Scientist: The target is an RNA polymerase sigma-70 region 4 domain-containing protein, and the binder is a nanobody.

Target: MSDSPLPLAATVRETLEAAPREKLPMTYQDVADALGLQPPRTIQRVAQALEILMREDAAQGRSFIAALVVSRRAPHMPARGFFELAVELERFPADSSLHAQAWRDEYQRAMTRRE

Starting design: QVQLVETGGGLVQPGGSLRLSCTASGFTYRISYMRWVRQAPGKGLEWLSGILRKDGFTTYADSVKGRFTISRDNAKNTLYLQMNSLQPDDTAVYFCAAMERYPSGRTYSPNPRVYWGQGTQVTVSS

A model of the two together, with the target as the first chain:
Amino acid sequence: MSDSPLPLAATVRETLEAAPREKLPMTYQDVADALGLQPPRTIQRVAQALEILMREDAAQGRSFIAALVVSRRAPHMPARGFFELAVELERFPADSSLHAQAWRDEYQRAMTRRE
Amino acid sequence: QVQLVETGGGLVQPGGSLRLSCTASGFTYRISYMRWVRQAPGKGLEWLSGILRKDGFTTYADSVKGRFTISRDNAKNTLYLQMNSLQPDDTAVYFCAAMERYPSGRTYSPNPRVYWGQGTQVTVSS
Repeated sequence: MSDSPLPLAATVRETLEAAPREKLPMTYQDVADALGLQPPRTIQRVAQALEILMREDAAQGRSFIAALVVSRRAPHMPARGFFELAVELERFPADSSLHAQAWRDEYQRAMTRRE
Repeated sequence: QVQLVETGGGLVQPGGSLRLSCTASGFTYRISYMRWVRQAPGKGLEWLSGILRKDGFTTYADSVKGRFTISRDNAKNTLYLQMNSLQPDDTAVYFCAAMERYPSGRTYSPNPRVYWGQGTQVTVSS
């Protein structure tokens, strides 16, 4: 069965755009649960959908809605793939020591854009 | 400094086509990706289309999907917008814009600069 992330990406965007502030940030599992995703590879499918959203947002010159999704493991930041793609999209600096601050700024921009 | 210059605008009849170009010059290593926006008379800016620099991912506003095609020629630092099936409400000044990339990482900046061209007029009228 094909696991195309394109239809899922639109639903993930709607979910993140509509989420109440007190439910943000969401974890990857929170997103999977909100969409009613069933095994297998639910976290991978959410991550792939988020990557599509990152490309859409970058192409529009806007903040990443994907910044609102974080790992449940400490330090509760987006997964490594988020930072790798943000660097590839030339939105984050390649120096990973700057990634936490870049993400916090991106999170605030994404929250502001929703409002 | 980065300069963006749009060309290719003009007067065209409904149903016609135009191809816009946007050529970047100056410190072009500072720009990440480019996009097209337009401003119709008395209206705000409307984003139309963007293309990612490296993997060529494209996206379009619903108002132009299927009629407009964005592309680029990296060797010429030039962005294109092919506009087909033009209608009178496509009349606008068309701008290209480019976002500053994060270069060597000397200092993080949370508000990267956006460079704008001066725009090119497109008028669709019978």

How does the nanobody sit?

Colleague: Every structure and binding effect here is computed, not measured. Numbering runs sequentially along each chain rather than following an antibody scheme.

The binder's CDR2 lays Leu52 and Phe57 against the target helix around Arg55 to Ala59. All three CDRs reach the target loop carrying Glu90 to Pro93, and CDR3 extends to a further helix at target Asp105 and Arg109.

Scientist: What does the first trial, Arg35Asn + Met99Leu in the binder, do?

Colleague: Predicted affinity decreases sharply. Arg35 in CDR1 brushes target Ala59, Gln60 and Gly61, while Met99 in CDR3 rests on that glycine. The variant has no reliable pose, and the two mutations' effects cannot be separated.

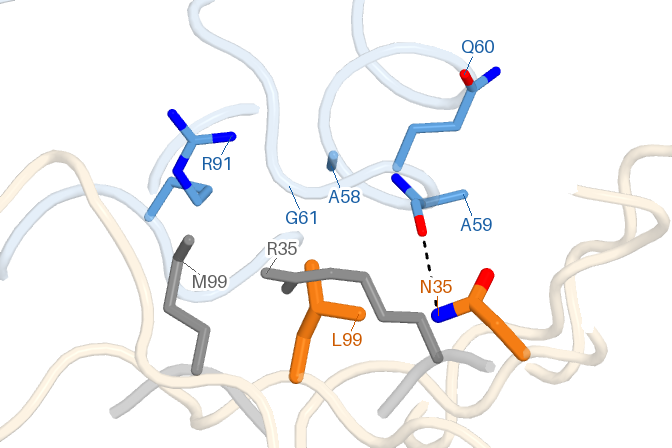
Arg35Asn + Met99Leu near target Ala58 to Gly61 and Arg91, with old side chains gray, new ones orange and target residues blue. Each close-up shows one of several predicted models, with close polar atoms joined by dashes; only those that persist from model to model count as bonds in the text.

Scientist: And Phe57Ala?

Colleague: Computed binding goes far down. The phenyl ring lies against target Arg55 and Glu56, whose charged side chains also offer hydrocarbon stems. Alanine probably leaves that surface uncovered, though the variant cannot be placed with confidence.

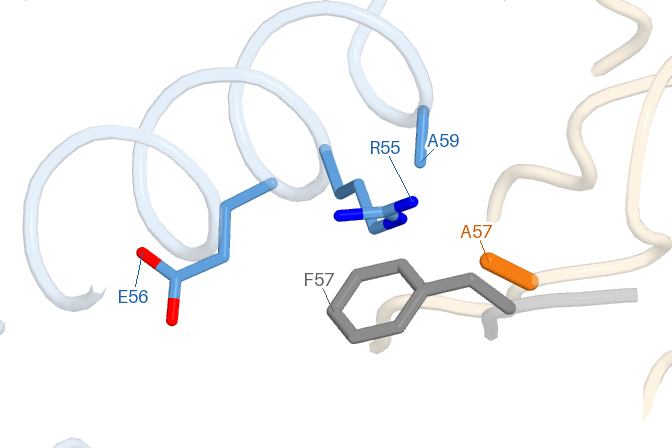
Phe57Ala laid onto the earlier pose, beside target Arg55, Glu56 and Ala59.

Scientist: How about Ser32Arg + Gly50Phe?

Colleague: Predicted binding is greatly reduced. Ser32 in CDR1 hydrogen-bonds to target Glu90 and the Leu89 backbone, and Gly50 in CDR2 grazes target Ala59. No dependable pose emerges afterward. Both replacements are much larger, so either might crowd the interface.

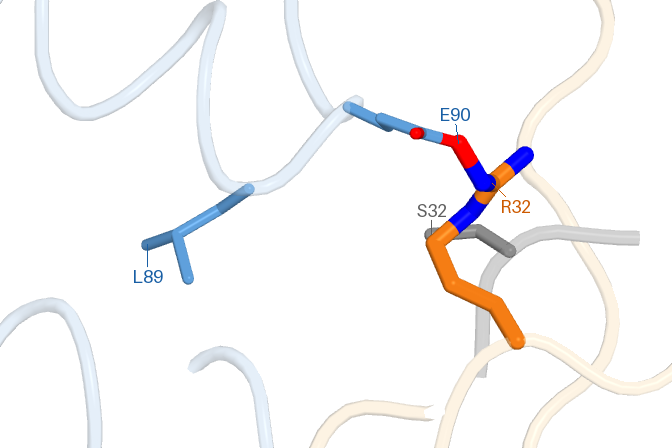
Ser32Arg beside target Leu89 and Glu90.

Scientist: What happens with Tyr102Asp?

Colleague: There is a large decrease in predicted affinity. This CDR3 tyrosine lies across target Arg91, Phe92 and Pro93. The new contacts are uncertain, but a short, charged aspartate is presumably a poor substitute for a broad ring against that loop.

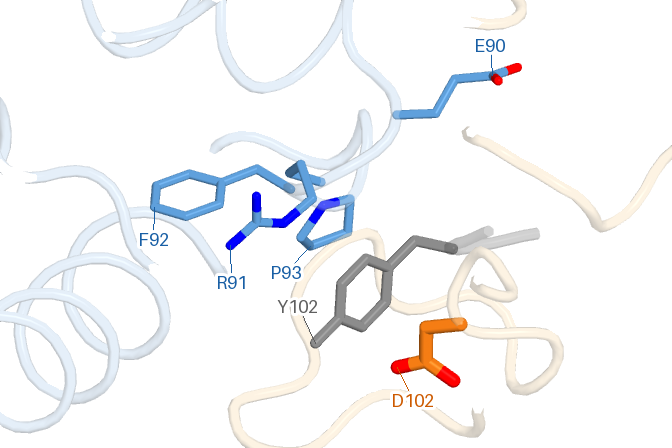
Tyr102Asp laid onto the earlier pose, with target Glu90 to Pro93.

Scientist: And Lys54Asn?

Colleague: Predicted binding is essentially unchanged. Lys54 in CDR2 leans on target Glu90. Asparagine instead hydrogen-bonds to the backbone of target Glu88, while binder Ser32 gains packing against Glu90. The exchange seems even, and the starting design remains the current lead.

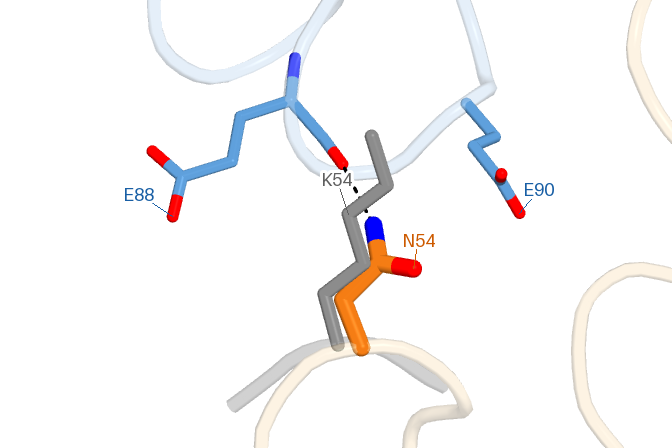
Lys54Asn near target Glu88 and Glu90.

Scientist: What about Phe57Tyr + Tyr102Asp?

Colleague: Computed binding goes down steeply. The original rings cover the target's Arg55 helix and Arg91 loop, and the variant finds no convincing placement. Tyr102Asp alone already causes a large loss, so this says little about tyrosine at binder position 57.

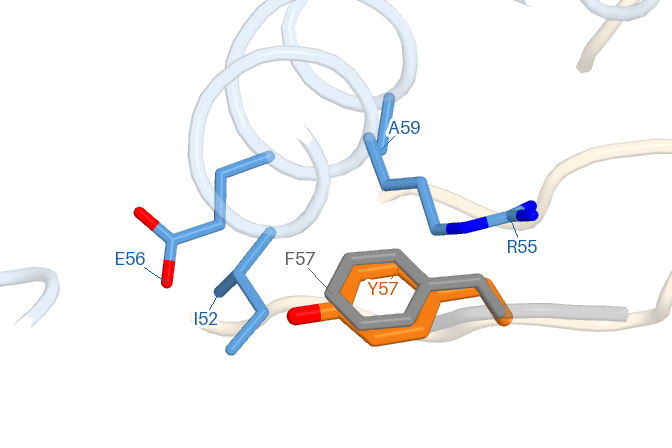
Phe57Tyr with target Ile52, Arg55, Glu56 and Ala59.

Scientist: How does Tyr33Ala fare?

Colleague: Predicted affinity increases, making this the current lead. Tyr33 in CDR1 presses against target Ala58, Gly61 and Arg91, whereas alanine only skims Ala58 and Ala59. Binder Thr59 gains packing on target Glu56, and binder Ser32 loses its hydrogen bond to target Glu90. These contacts don't readily explain the gain; perhaps removing the ring lets neighbouring residues settle better.

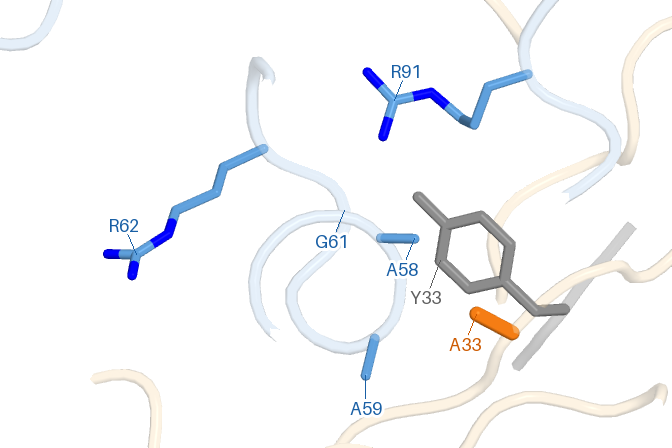
Tyr33Ala among target Ala58, Ala59, Gly61, Arg62 and Arg91.

Scientist: With Ala33 carried forward, what does Gly50Leu do?

Colleague: Predicted binding is severely reduced. Glycine just reaches target Ala59, and leucine yields no trustworthy pose. There may be too little room for a bulky side chain opposite this helix.

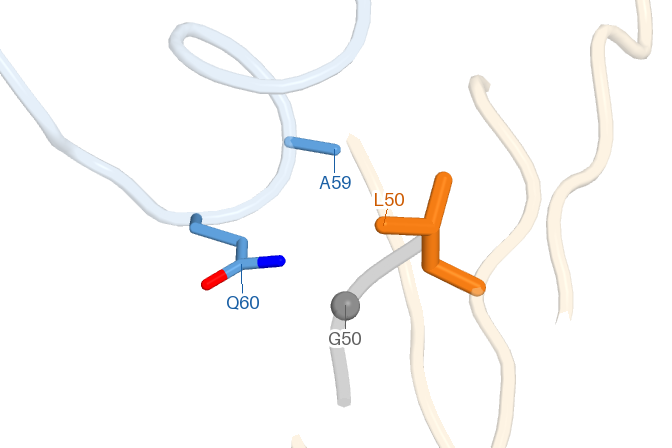
Gly50Leu facing target Ala59 and Gln60.

Scientist: And Leu52Trp + Arg53Lys?

Colleague: The pair sends computed binding far down. Leu52 nestles against target Arg55, Ala58 and Ala59, and Arg53 forms a salt bridge with target Glu90. The variant's placement is unresolved. Tryptophan could be too large, or lysine could keep the charge but lose arginine's geometry; neither is tested alone.

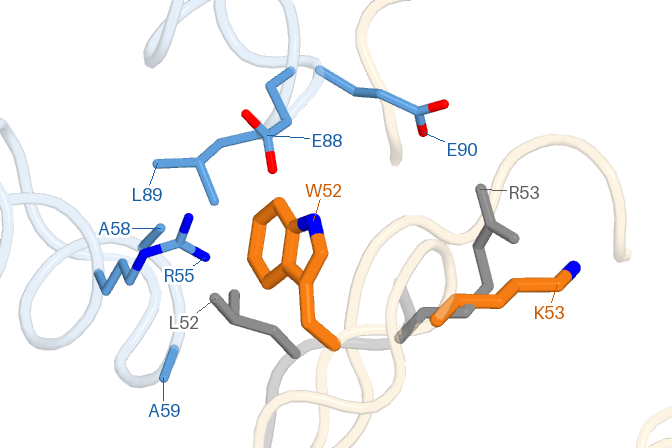
Leu52Trp + Arg53Lys with target Arg55, Ala58, Ala59 and Glu88 to Glu90.

Scientist: What comes of Tyr102Phe?

Colleague: Predicted affinity stays about level, and the current lead keeps tyrosine. Both rings cover target Arg91, Phe92 and Pro93, and both residues make a backbone-to-backbone hydrogen bond with target Glu90. Together with the aspartate result, this suggests that the ring matters and the hydroxyl is dispensable.

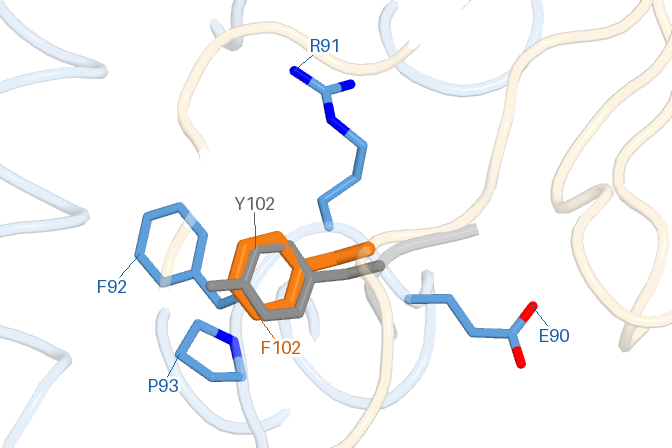
Tyr102Phe against target Glu90 to Pro93.

Scientist: How about Gly50His?

Colleague: Computed binding goes down heavily. Where glycine lightly meets target Ala59, histidine leaves the complex poorly defined. A polar ring fares like nonpolar leucine, which points to size as the likely problem.

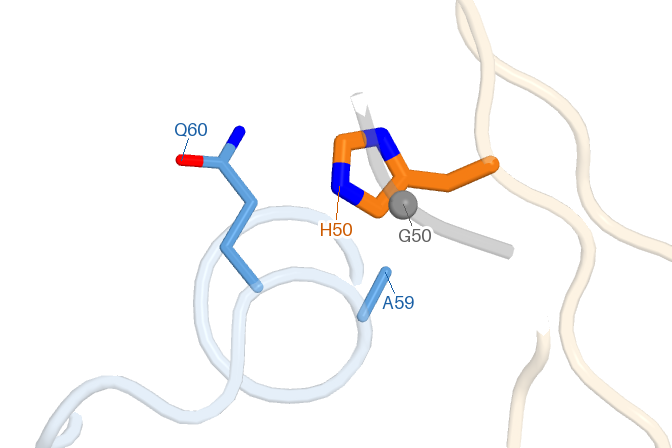
Gly50His opposite target Ala59 and Gln60.

Scientist: And Phe57Glu?

Colleague: Predicted affinity decreases greatly. Phenylalanine covers target Arg55 and Glu56, and no credible pose replaces that arrangement. Glutamate could in principle pair with the arginine, but it sacrifices the ring, as alanine does, and might also repel Glu56.

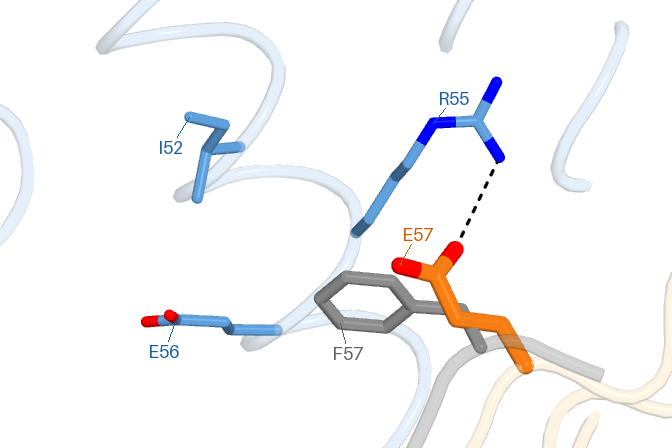
Phe57Glu near target Ile52, Arg55 and Glu56.

Scientist: What does Asp55Thr + Met99Asn do?

Colleague: Predicted binding is greatly improved, and both mutations join Ala33 in the current lead. Binder Asp55 in CDR2 has a salt bridge to target Arg55, whereas threonine makes no lasting target contact. Asn99 only grazes target Gly61, where methionine sits snugly, and binder Lys54 gains packing against target Glu90.

The contacts alone don't account for so large a gain. An exposed salt bridge can be worth little because water competes for both charges, and a smaller residue at 99 might ease the fit, but neither mutation can be credited separately.

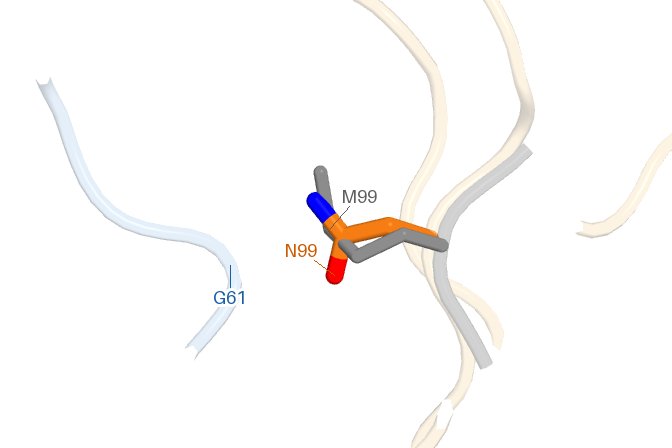
Met99Asn beside target Gly61.

Scientist: From there, what about Thr59Asn?

Colleague: Computed binding goes down. Either residue at this CDR2 position makes only glancing contact with target Glu56, Ala59 and Gln60. However, binder Arg35 loses the hydrogen bond it makes to the target's Gln60 backbone in the current lead, so the cost may be indirect.

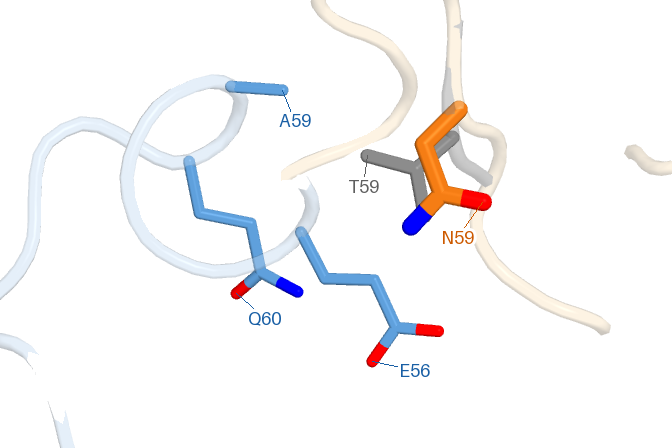
Thr59Asn near target Glu56, Ala59 and Gln60.

Scientist: And Phe57Tyr by itself?

Colleague: Predicted binding is reduced. Phenylalanine now spans target Arg55, Glu56 and Ala59, while tyrosine keeps only Arg55. Binder Leu52 and Lys54 also lose their packing on target Arg55 and Glu90, respectively. The added hydroxyl may displace the ring and disturb CDR2.

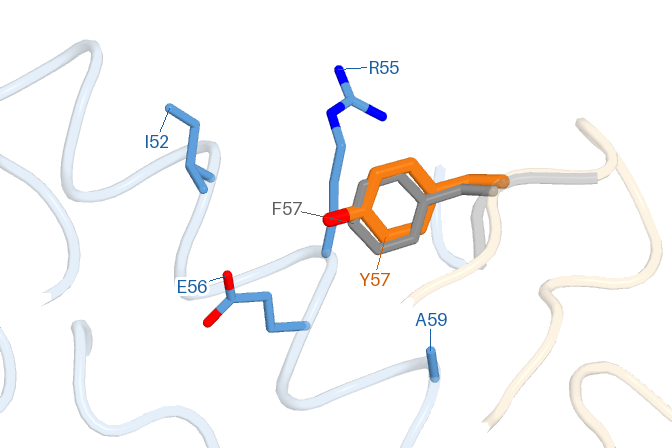
Phe57Tyr beside target Ile52, Arg55, Glu56 and Ala59.

Scientist: How does Arg35Leu + Tyr108Asp fare?

Colleague: Predicted affinity decreases by a wide margin. Leu35 still rests on target Gln60 but lacks arginine's hydrogen bond to its backbone. Tyr108 in CDR3 contacts target Pro93, Leu98, Gln101, Ala102 and Asp105, hydrogen-bonding to the last, whereas aspartate merely brushes target Thr112.

The pose shifts: binder Asn99 settles against target Gly61, but binder Leu52 loses its packing on target Arg55, as does Phe57 on target Glu56. Replacing a ring with a negative charge near Asp105 is plausibly costly, though either mutation could contribute.

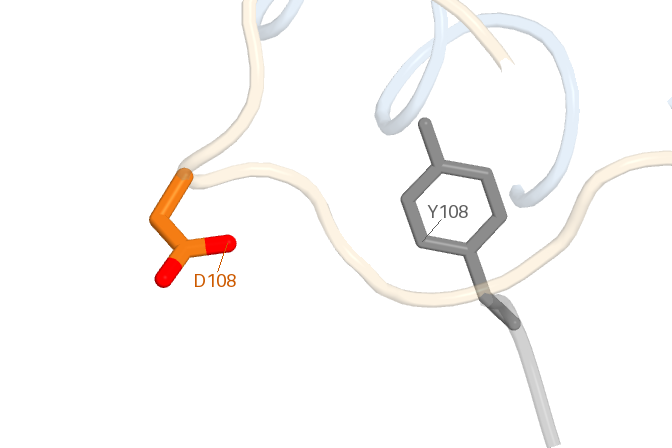
Tyr108Asp with the old binder laid onto the new pose and no target residue close enough to draw.

Scientist: Which design is best overall?

Colleague: The one carrying Tyr33Ala + Asp55Thr + Met99Asn. Its predicted binding is much improved over the start, and its interface is modelled with confidence.

Final design: QVQLVETGGGLVQPGGSLRLSCTASGFTYRISAMRWVRQAPGKGLEWLSGILRKTGFTTYADSVKGRFTISRDNAKNTLYLQMNSLQPDDTAVYFCAANERYPSGRTYSPNPRVYWGQGTQVTVSS

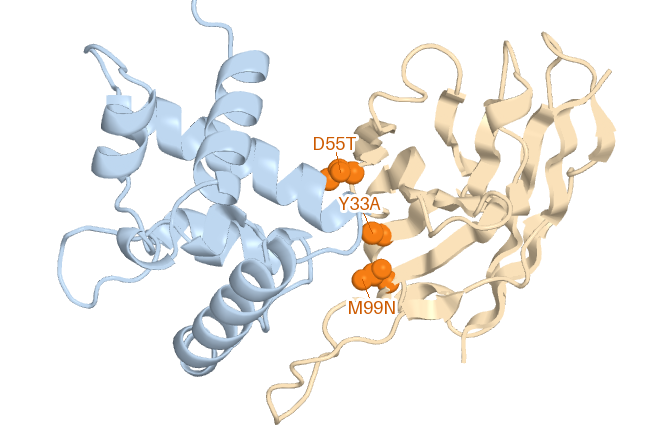
The final complex, with the target pale blue, the binder pale orange and the side chains changed by Tyr33Ala + Asp55Thr + Met99Asn as orange spheres.

Scientist: What does this target want from a binder?

Colleague: The predictions favor nonpolar cover for the target helix around Arg55, supplied by binder Leu52 and Phe57, with phenylalanine preferred even to tyrosine. They favor an aromatic ring at binder 102, either tyrosine or phenylalanine, over target Arg91 to Pro93.

The best model also keeps binder Tyr108 against target Asp105 and binder Arg35 bonded to the target's Gln60 backbone, although both are tested only in paired mutations. Binder Ser32, Lys54 and Arg101 surround target Glu90, with asparagine tolerated at 54 in the starting design. Binder Trp47 and Pro110, never varied, meet target Gln60 and Arg109.

Elsewhere on the binder, the predictions favor modest side chains: alanine at 33, glycine at 50, threonine at 59, and Thr55 together with Asn99. They argue against bulk at 50, stripping the ring from 57, and putting acidic residues in place of the rings at 57, 102 and possibly 108.